Side-chain replacements in a minibinder against a DUF2573 protein

The target is a DUF2573 domain-containing protein from Bacillales: METKELSEQLQAMIDKYTELLTGENSNESVEKVQQWIIYNHIAKQMPALAKHWNSLYPEGKEEMKKVVLGIQKKNKELKAKEAESNEEKS

The starting design is a 93-residue minibinder: SNQAELVYTLVVAMDPDDTVEEAYEFFEKIYRDLAVDAGNLSEETKEDLEELAEEYVEYQEEIREEEDEEKAKEIRVEMYEDLARKMMRVINR

Predicted complex (target, then binder):
């Protein structure tokens, strides 16, 4: 009964986290950040499970590398924009 | 930090069968994507990335040679944490 409300609240938190991390909160960016959070948490808590998953789904492993690299690139671009804004203020 | 968690994820996703050269190319890509000044790599940075690549291959060889499955898992966790930490030090220099 209250499950839908919790899910919506958590989605809003993920949307905001994505915006703060990447500078955007498009559906694609939110999905990729969610994918990374899930994979990273499991990889830290149960590394044998992550290793097993990597060998079962080698194409999925390659996609996770692309997801992470994409997030890194957007985060780097965001930091560069913030640096430009600070420089213009001075 | 978020960058540290991203680097950790990338190390987990590396190919266990990579050669030193392939591992070097992957660590170099991480450096270029994350470091603020990713222009020409200094000789010191190249040496650090090569050392990371060599350590990765050595860890994977140790893991493959370990007959105790629980100990192999422990070495793998150690590898992920150690290499991610060292990579972050290279990035932040």
């Amino acid at each position: 009964m209250e499950t839908k409300e919790l899910s919506e609240q958590l989605q809003a938190m993920i949307d905001k986290y994505t915006e703060l991390l990447t500078g955007e909160n498009s559906n694609e960016s939110v999905e990729k950040v969610q994918q990374w959070i899930i994979y990273n948490h499991i990889a830290k808590q149960m590394p044998a499970l992550a290793k097993h998953w990597n060998s079962l789904y080698p194409e999925g492993k390659e996609e996770m590398k692309k997801v992470v690299l994409g997030i890194q690139k957007k985060n780097k671009e965001l930091k560069a924009k913030e640096a430009e804004s600070n420089e213009e203020k001075s | 930090s978020n960058q540290a968690e991203l680097v950790y994820t990338l190390v987990v996703a590396m190919d266990p069968d990579d050669t030193v050269e392939e591992a070097y190319e992957f660590f170099e890509k991480i450096y270029r994507d994350l470091a603020v000044d990713a222009g020409n790599l200094s000789e010191e940075t190249k040496e650090d990335l090569e050392e990371l690549a060599e350590e990765y291959v050595e860890y994977q060889e140790e893991i493959r040679e370990e007959e105790d499955e629980e100990k192999a898992k422990e070495i793998r966790v150690e590898m992920y944490e150690d290499l991610a930490r060292k990579m972050m030090r290279v990035i932040n220099r």

The site is helical, with a nonpolar patch formed by target W36, Y39, V68, L69 and I71, and lysines nearby at 44, 51, 65 and 76. Binder helix 1 lies across the patch, with support from helices 2 and 4. Every structure, gain, loss and neutral effect described here is computed rather than measured. Each round makes replacements in the incumbent, the best binder so far, and is judged against it.

Round 1 is L6I/Y8T. Binder L6 rests against target W36, V68, I71 and Q72, and binder Y8 against target K44. The short version: likely worse binding. No reliable bound arrangement emerges, so contacts cannot apportion the loss.

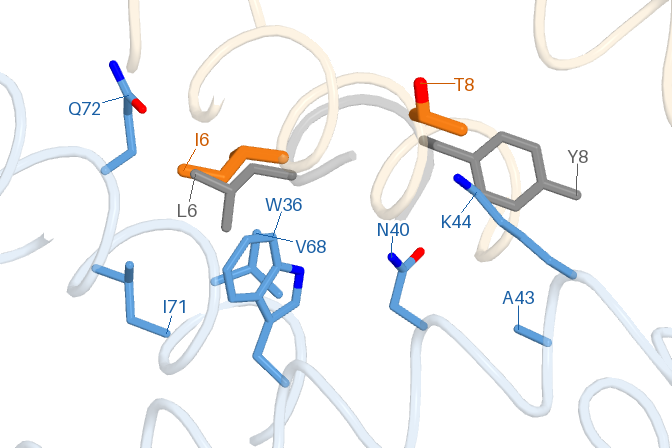
L6I/Y8T near target W36, K44 and V68, with old side chains gray, new ones orange and target residues blue. Each close-up shows one of several predicted models, with close polar atoms joined by dashes; the description keeps to bonds found in a majority of the models.

Round 2 is D33A/K73E. Binder D33 grazes target L69 and K76, and binder K73 grazes target A48. The predicted outcome for engagement of the target is an improvement, and both replacements are kept. A33 meets the target's K73, while E73 lies against target P47 and A48 and hydrogen-bonds to the latter's backbone. Reversing the charge at binder 73 may suit this lysine-rich surface, but neither replacement is tested alone.

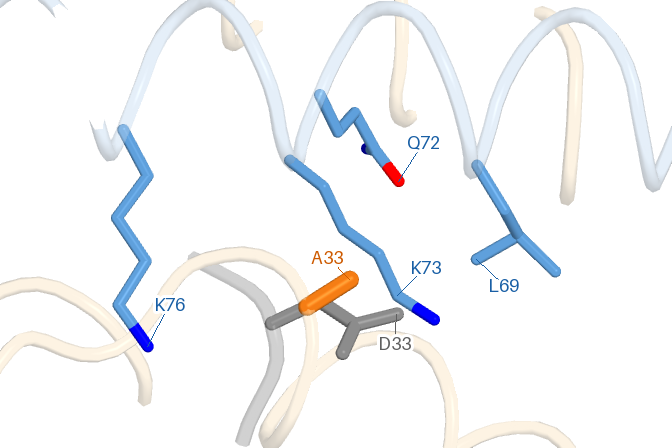
D33A beside target L69, Q72, K73 and K76.

Round 3 is N2S/L6F/K29E. Binder N2 hydrogen-bonds to target Y17 and touches L21; binder L6 sits on the nonpolar patch, and binder K29 on target L69. Bearing these replacements, the binder is predicted to bind far less strongly. Its placement is uncertain; crowding by phenylalanine is one possible cause among several.

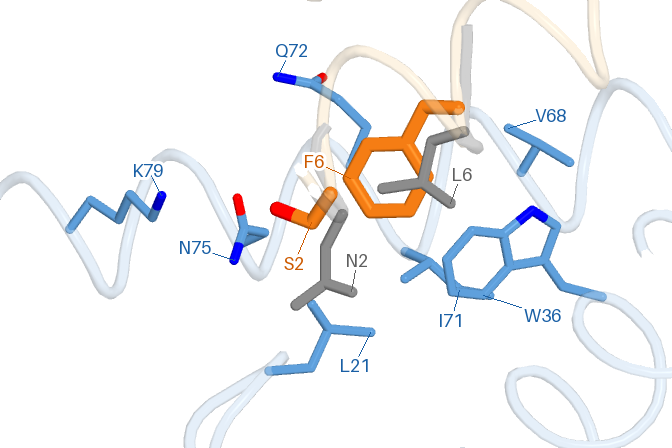
L6F and N2S with target L21, W36, V68 and I71.

Round 4 is T9F. Binder T9 hydrogen-bonds to target W36 and N40 and nestles among W36, Y39 and V68. The short version: likely much worse binding. The model finds no convincing complex. A phenyl ring cannot make threonine's hydrogen bonds and is probably too large here.

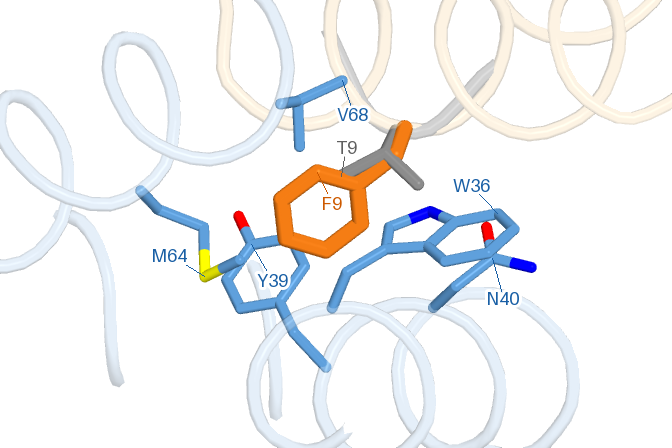
T9F laid onto the earlier design's pose, among target W36, Y39, N40 and V68.

Round 5 is L34G, removing a helix 2 side chain that leans on target Q72. The predicted outcome is a large improvement, and G34 joins the incumbent. Glycine only brushes target Q72 and K76, but binder I30 gains a backbone hydrogen bond to Q72. Removing the leucine may give that glutamine room to reach the main chain.

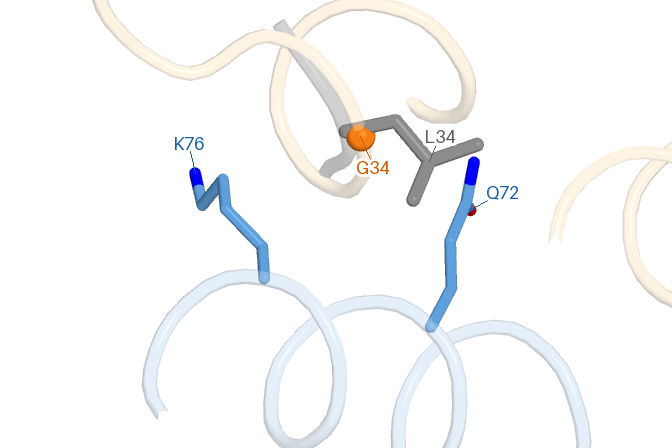
L34G beside target Q72 and K76.

Round 6 is Q3E/L6F/T9P. Binder Q3 skims target Q72 and N75, while binder L6 and T9 both contact target W36 and V68. With these replacements, the binder is expected to bind much less strongly. No dependable pose results. Proline plausibly distorts helix 1 as well as removing the threonine hydroxyl, though its effect is not isolated.

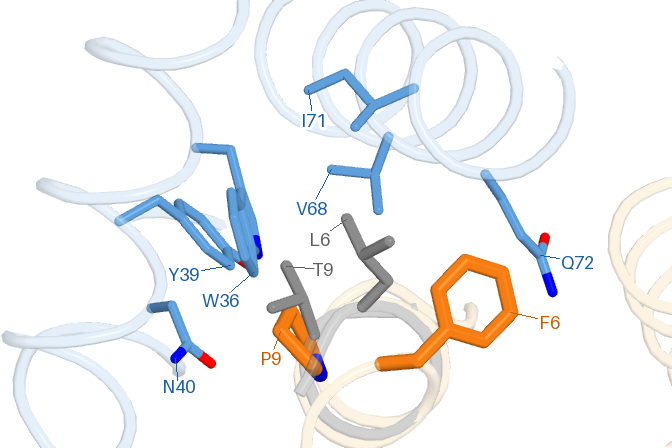
T9P and L6F laid onto the earlier design's pose, near target W36, N40 and V68.

Round 7 is A13W/F26D/V36D. Binder A13 and F26 both touch target K65, and binder V36, in a loop, grazes target K76. In short, binding is likely far worse. W13 reaches target Y39, K61, M64, K65 and V68, with hydrogen bonds to Y39 and K61. However, D26 nearly loses target K65, binder T9 leaves target V68, and binder V12 loses its backbone hydrogen bond to target N54. The indole may displace helix 1, or the aspartates may be responsible.

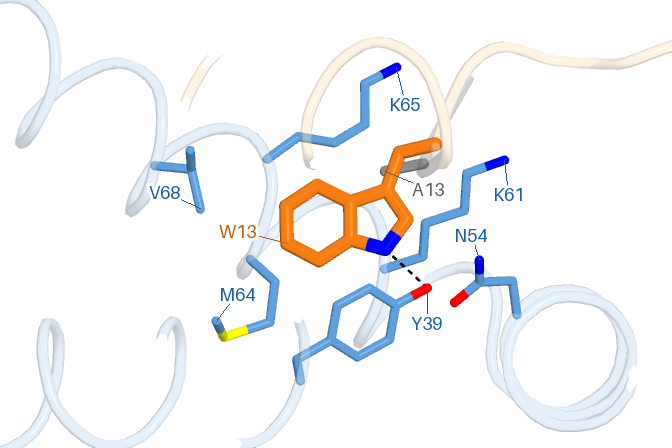
A13W among target Y39, K61, M64 and K65.

Round 8 is Y8K, replacing the ring that lies along target K44. The computed outcome for engagement is a loss. K8 makes no lasting contact with the target. The ring probably supplies useful packing on K44's hydrocarbon stem, whereas another lysine brings a like charge.

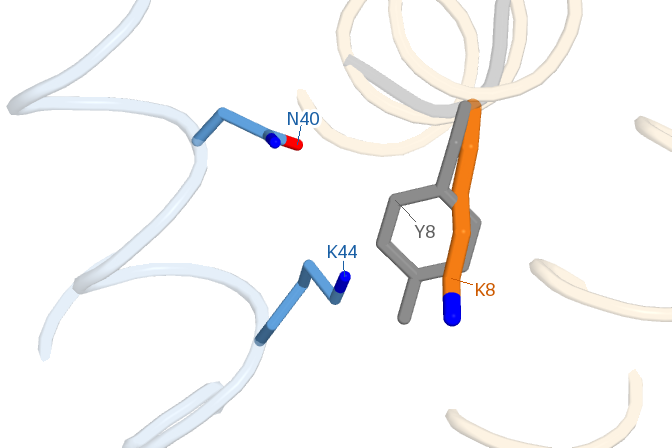
Y8K near target N40 and K44.

Round 9 is L10V/V12Q. Binder L10 touches target K65, V68 and L69; binder V12 touches target Y39 and A43 and has the backbone bond to N54. So altered, the binder is predicted to bind far more weakly. It cannot be placed with confidence, but a longer, polar glutamine may fit poorly where valine sits.

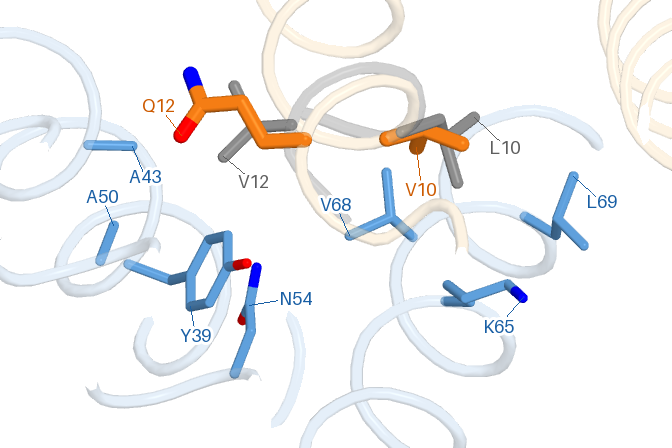
L10V/V12Q laid onto the earlier design's pose, near target Y39, A43, N54 and V68.

Round 10 is Y8D/F26D/I91L. Binder Y8 and F26 lie on target K44 and K65 respectively, and binder I91 hardly reaches target Q72. The short version: likely much worse binding. Each aspartate forms a salt bridge with its lysine, yet binder V12 loses target Y39 and N54, and binder R32 loses a backbone hydrogen bond to target K76. Charge pairing may be a poor substitute for aromatic packing here.

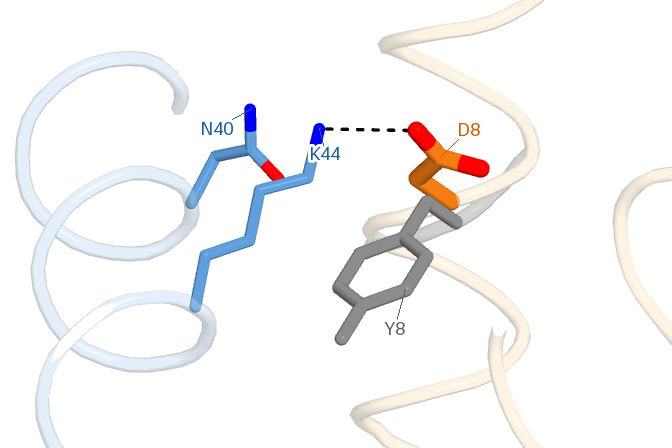
Y8D near target N40 and K44.

Round 11 is L6Y/E73K/R76V. Binder L6 occupies the nonpolar patch, binder E73 meets target P47 and A48, and binder R76 sits against the like-charged target K51. The predicted outcome is a loss. Y6 extends to target L21 and N75, and V76 still touches K51, but binder K73 has no stable partner. Undoing that part of round 2 may contribute.

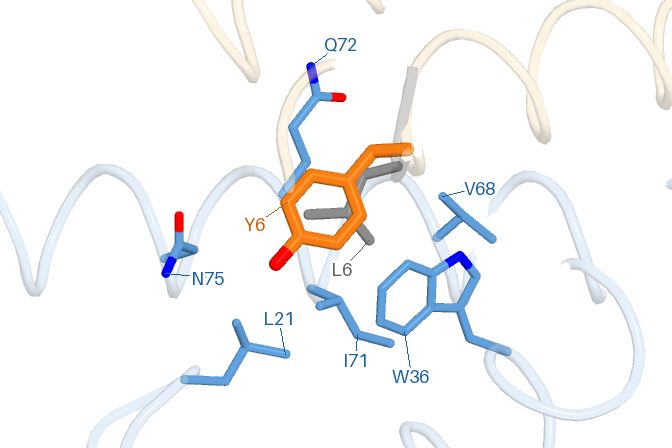
L6Y among target L21, W36, I71 and N75.

Round 12 is Q3W, at a glutamine only lightly in contact with target Q72 and N75. Bearing Q3W, the binder is expected to bind far less strongly. The indole spreads over target Q72, N75, K76 and K79 and hydrogen-bonds to N75, but binder I30 loses its bond to Q72. The added bulk may disturb the fit of helix 2.

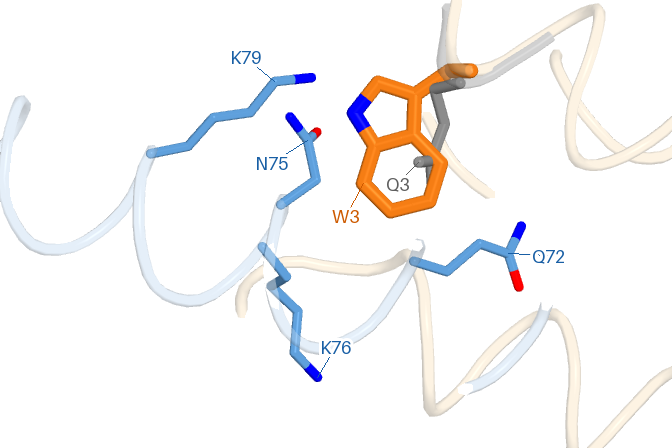
Q3W beside target Q72, N75, K76 and K79.

Round 13 is Q3H, putting a smaller ring at the same position near target Q72 and N75. The short version: likely far worse binding. There is no trustworthy pose to explain it, although both single replacements suggest that rings suit position 3 poorly.

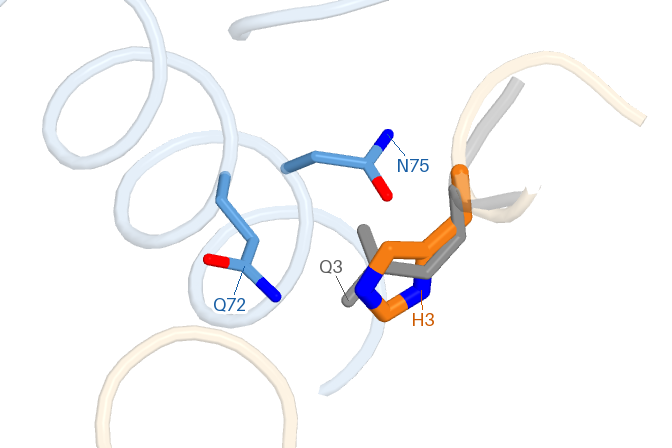
Q3H laid onto the earlier design's pose, beside target Q72 and N75.

Round 14 is L10A, shortening the leucine that meets target K65, V68 and L69. The computed outcome is essentially no change, and the incumbent stays. A10 only brushes target V68, and binder I30 loses its bond to target Q72, while binder F26 gains contact with target L69, perhaps compensating. Losing the I30 bond is therefore unlikely to explain round 12 by itself.

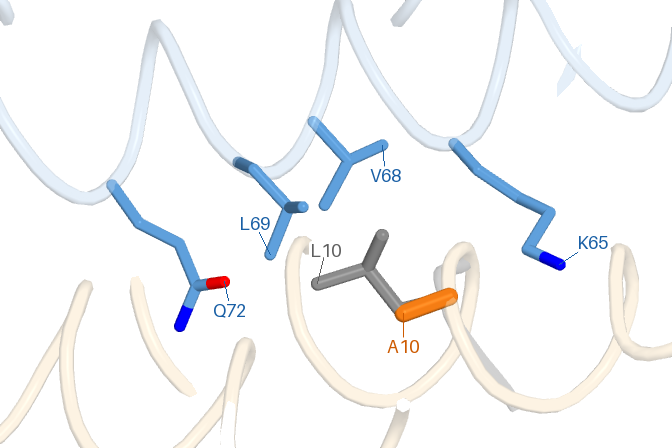
L10A near target K65, V68, L69 and Q72.

Round 15 is A13L/E73D/R76S. Binder A13 touches target K65, binder E73 lies on target P47 and A48, and binder R76 abuts target K51. Carrying these replacements, the binder is predicted to bind more strongly, and all three are kept. L13 fits against target Y39, K61, M64 and K65, although binder L10 no longer reaches K65. Target K51 gains a salt bridge from D73 and a hydrogen bond from S76. Fuller packing and relief of charge repulsion are both plausible contributors.

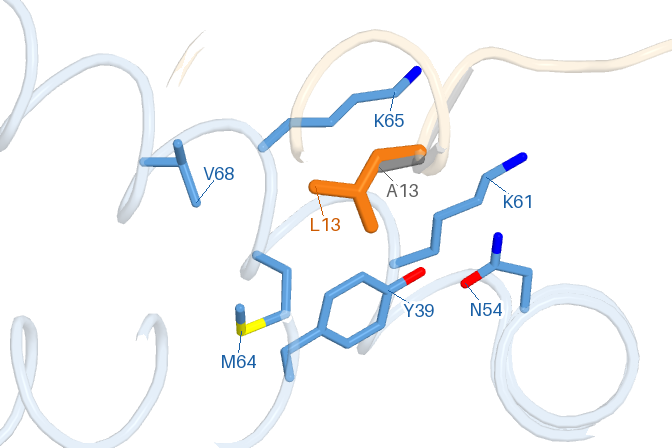
A13L among target Y39, K61, M64 and K65.

Round 16 is E5M/M14W. Binder E5 touches target W36, hydrogen-bonds to N40 and forms a salt bridge with K44; binder M14, in a loop, skims target K61 and K65. In short, binding is likely much worse. M5 retains only the W36 contact, and W14 settles on K65. The lost polar interactions are a likely cause, though the tryptophan may share the cost.

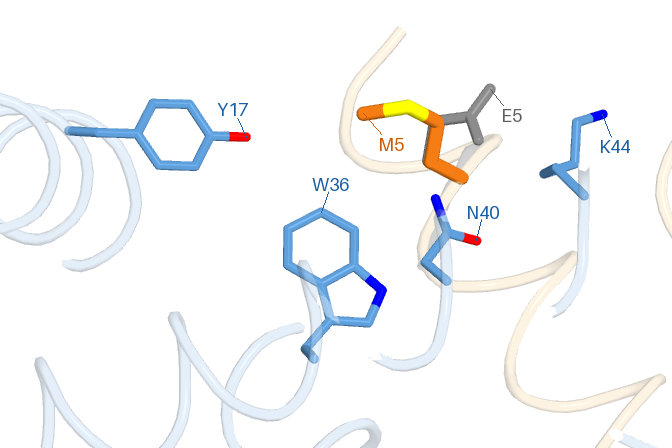
E5M near target Y17, W36, N40 and K44.

The best design overall comes from round 15, carries A13L/D33A/L34G/K73D/R76S, and is predicted to bind far better than the start: SNQAELVYTLVVLMDPDDTVEEAYEFFEKIYRAGAVDAGNLSEETKEDLEELAEEYVEYQEEIREEEDEEKADEISVEMYEDLARKMMRVINR

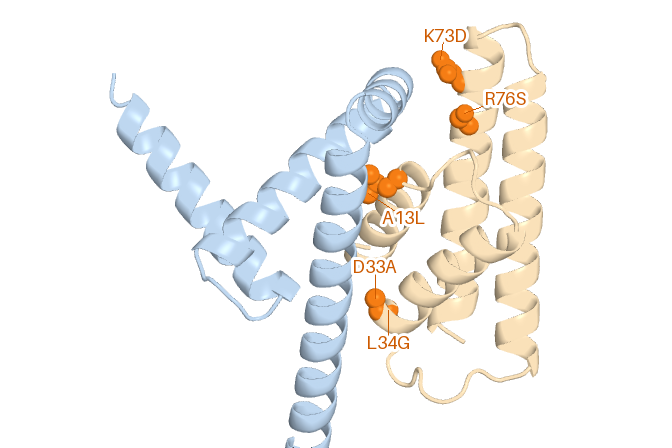
The whole final complex, with the target pale blue, the binder pale orange and side chains that differ from the start as orange spheres.

The predictions favor a binder whose first helix carries the interface with closely fitted side chains. That means leucine at 6 on the nonpolar patch, a small hydrogen-bonding threonine at 9 for target W36 and N40, and glutamate at 5 for target N40 and K44. Valine at 12 and leucine at 13 cover target Y39, while aromatic rings at 8 and 26 lie along target K44 and K65. Of these positions, only 8 and 9 are tested singly. Position 10 tolerates alanine.

At the edges, the predictions favor small residues at binder 33 and especially 34, near target Q72, and an acid at binder 73 with a small polar residue at 76, facing target K51. They disfavor rings at binder 3, bulk or proline at 9, and lysine at 8. Added contacts deserve caution, since variants that gain them through large aromatics or new salt bridges can still fare worse, often while neighboring interactions are lost.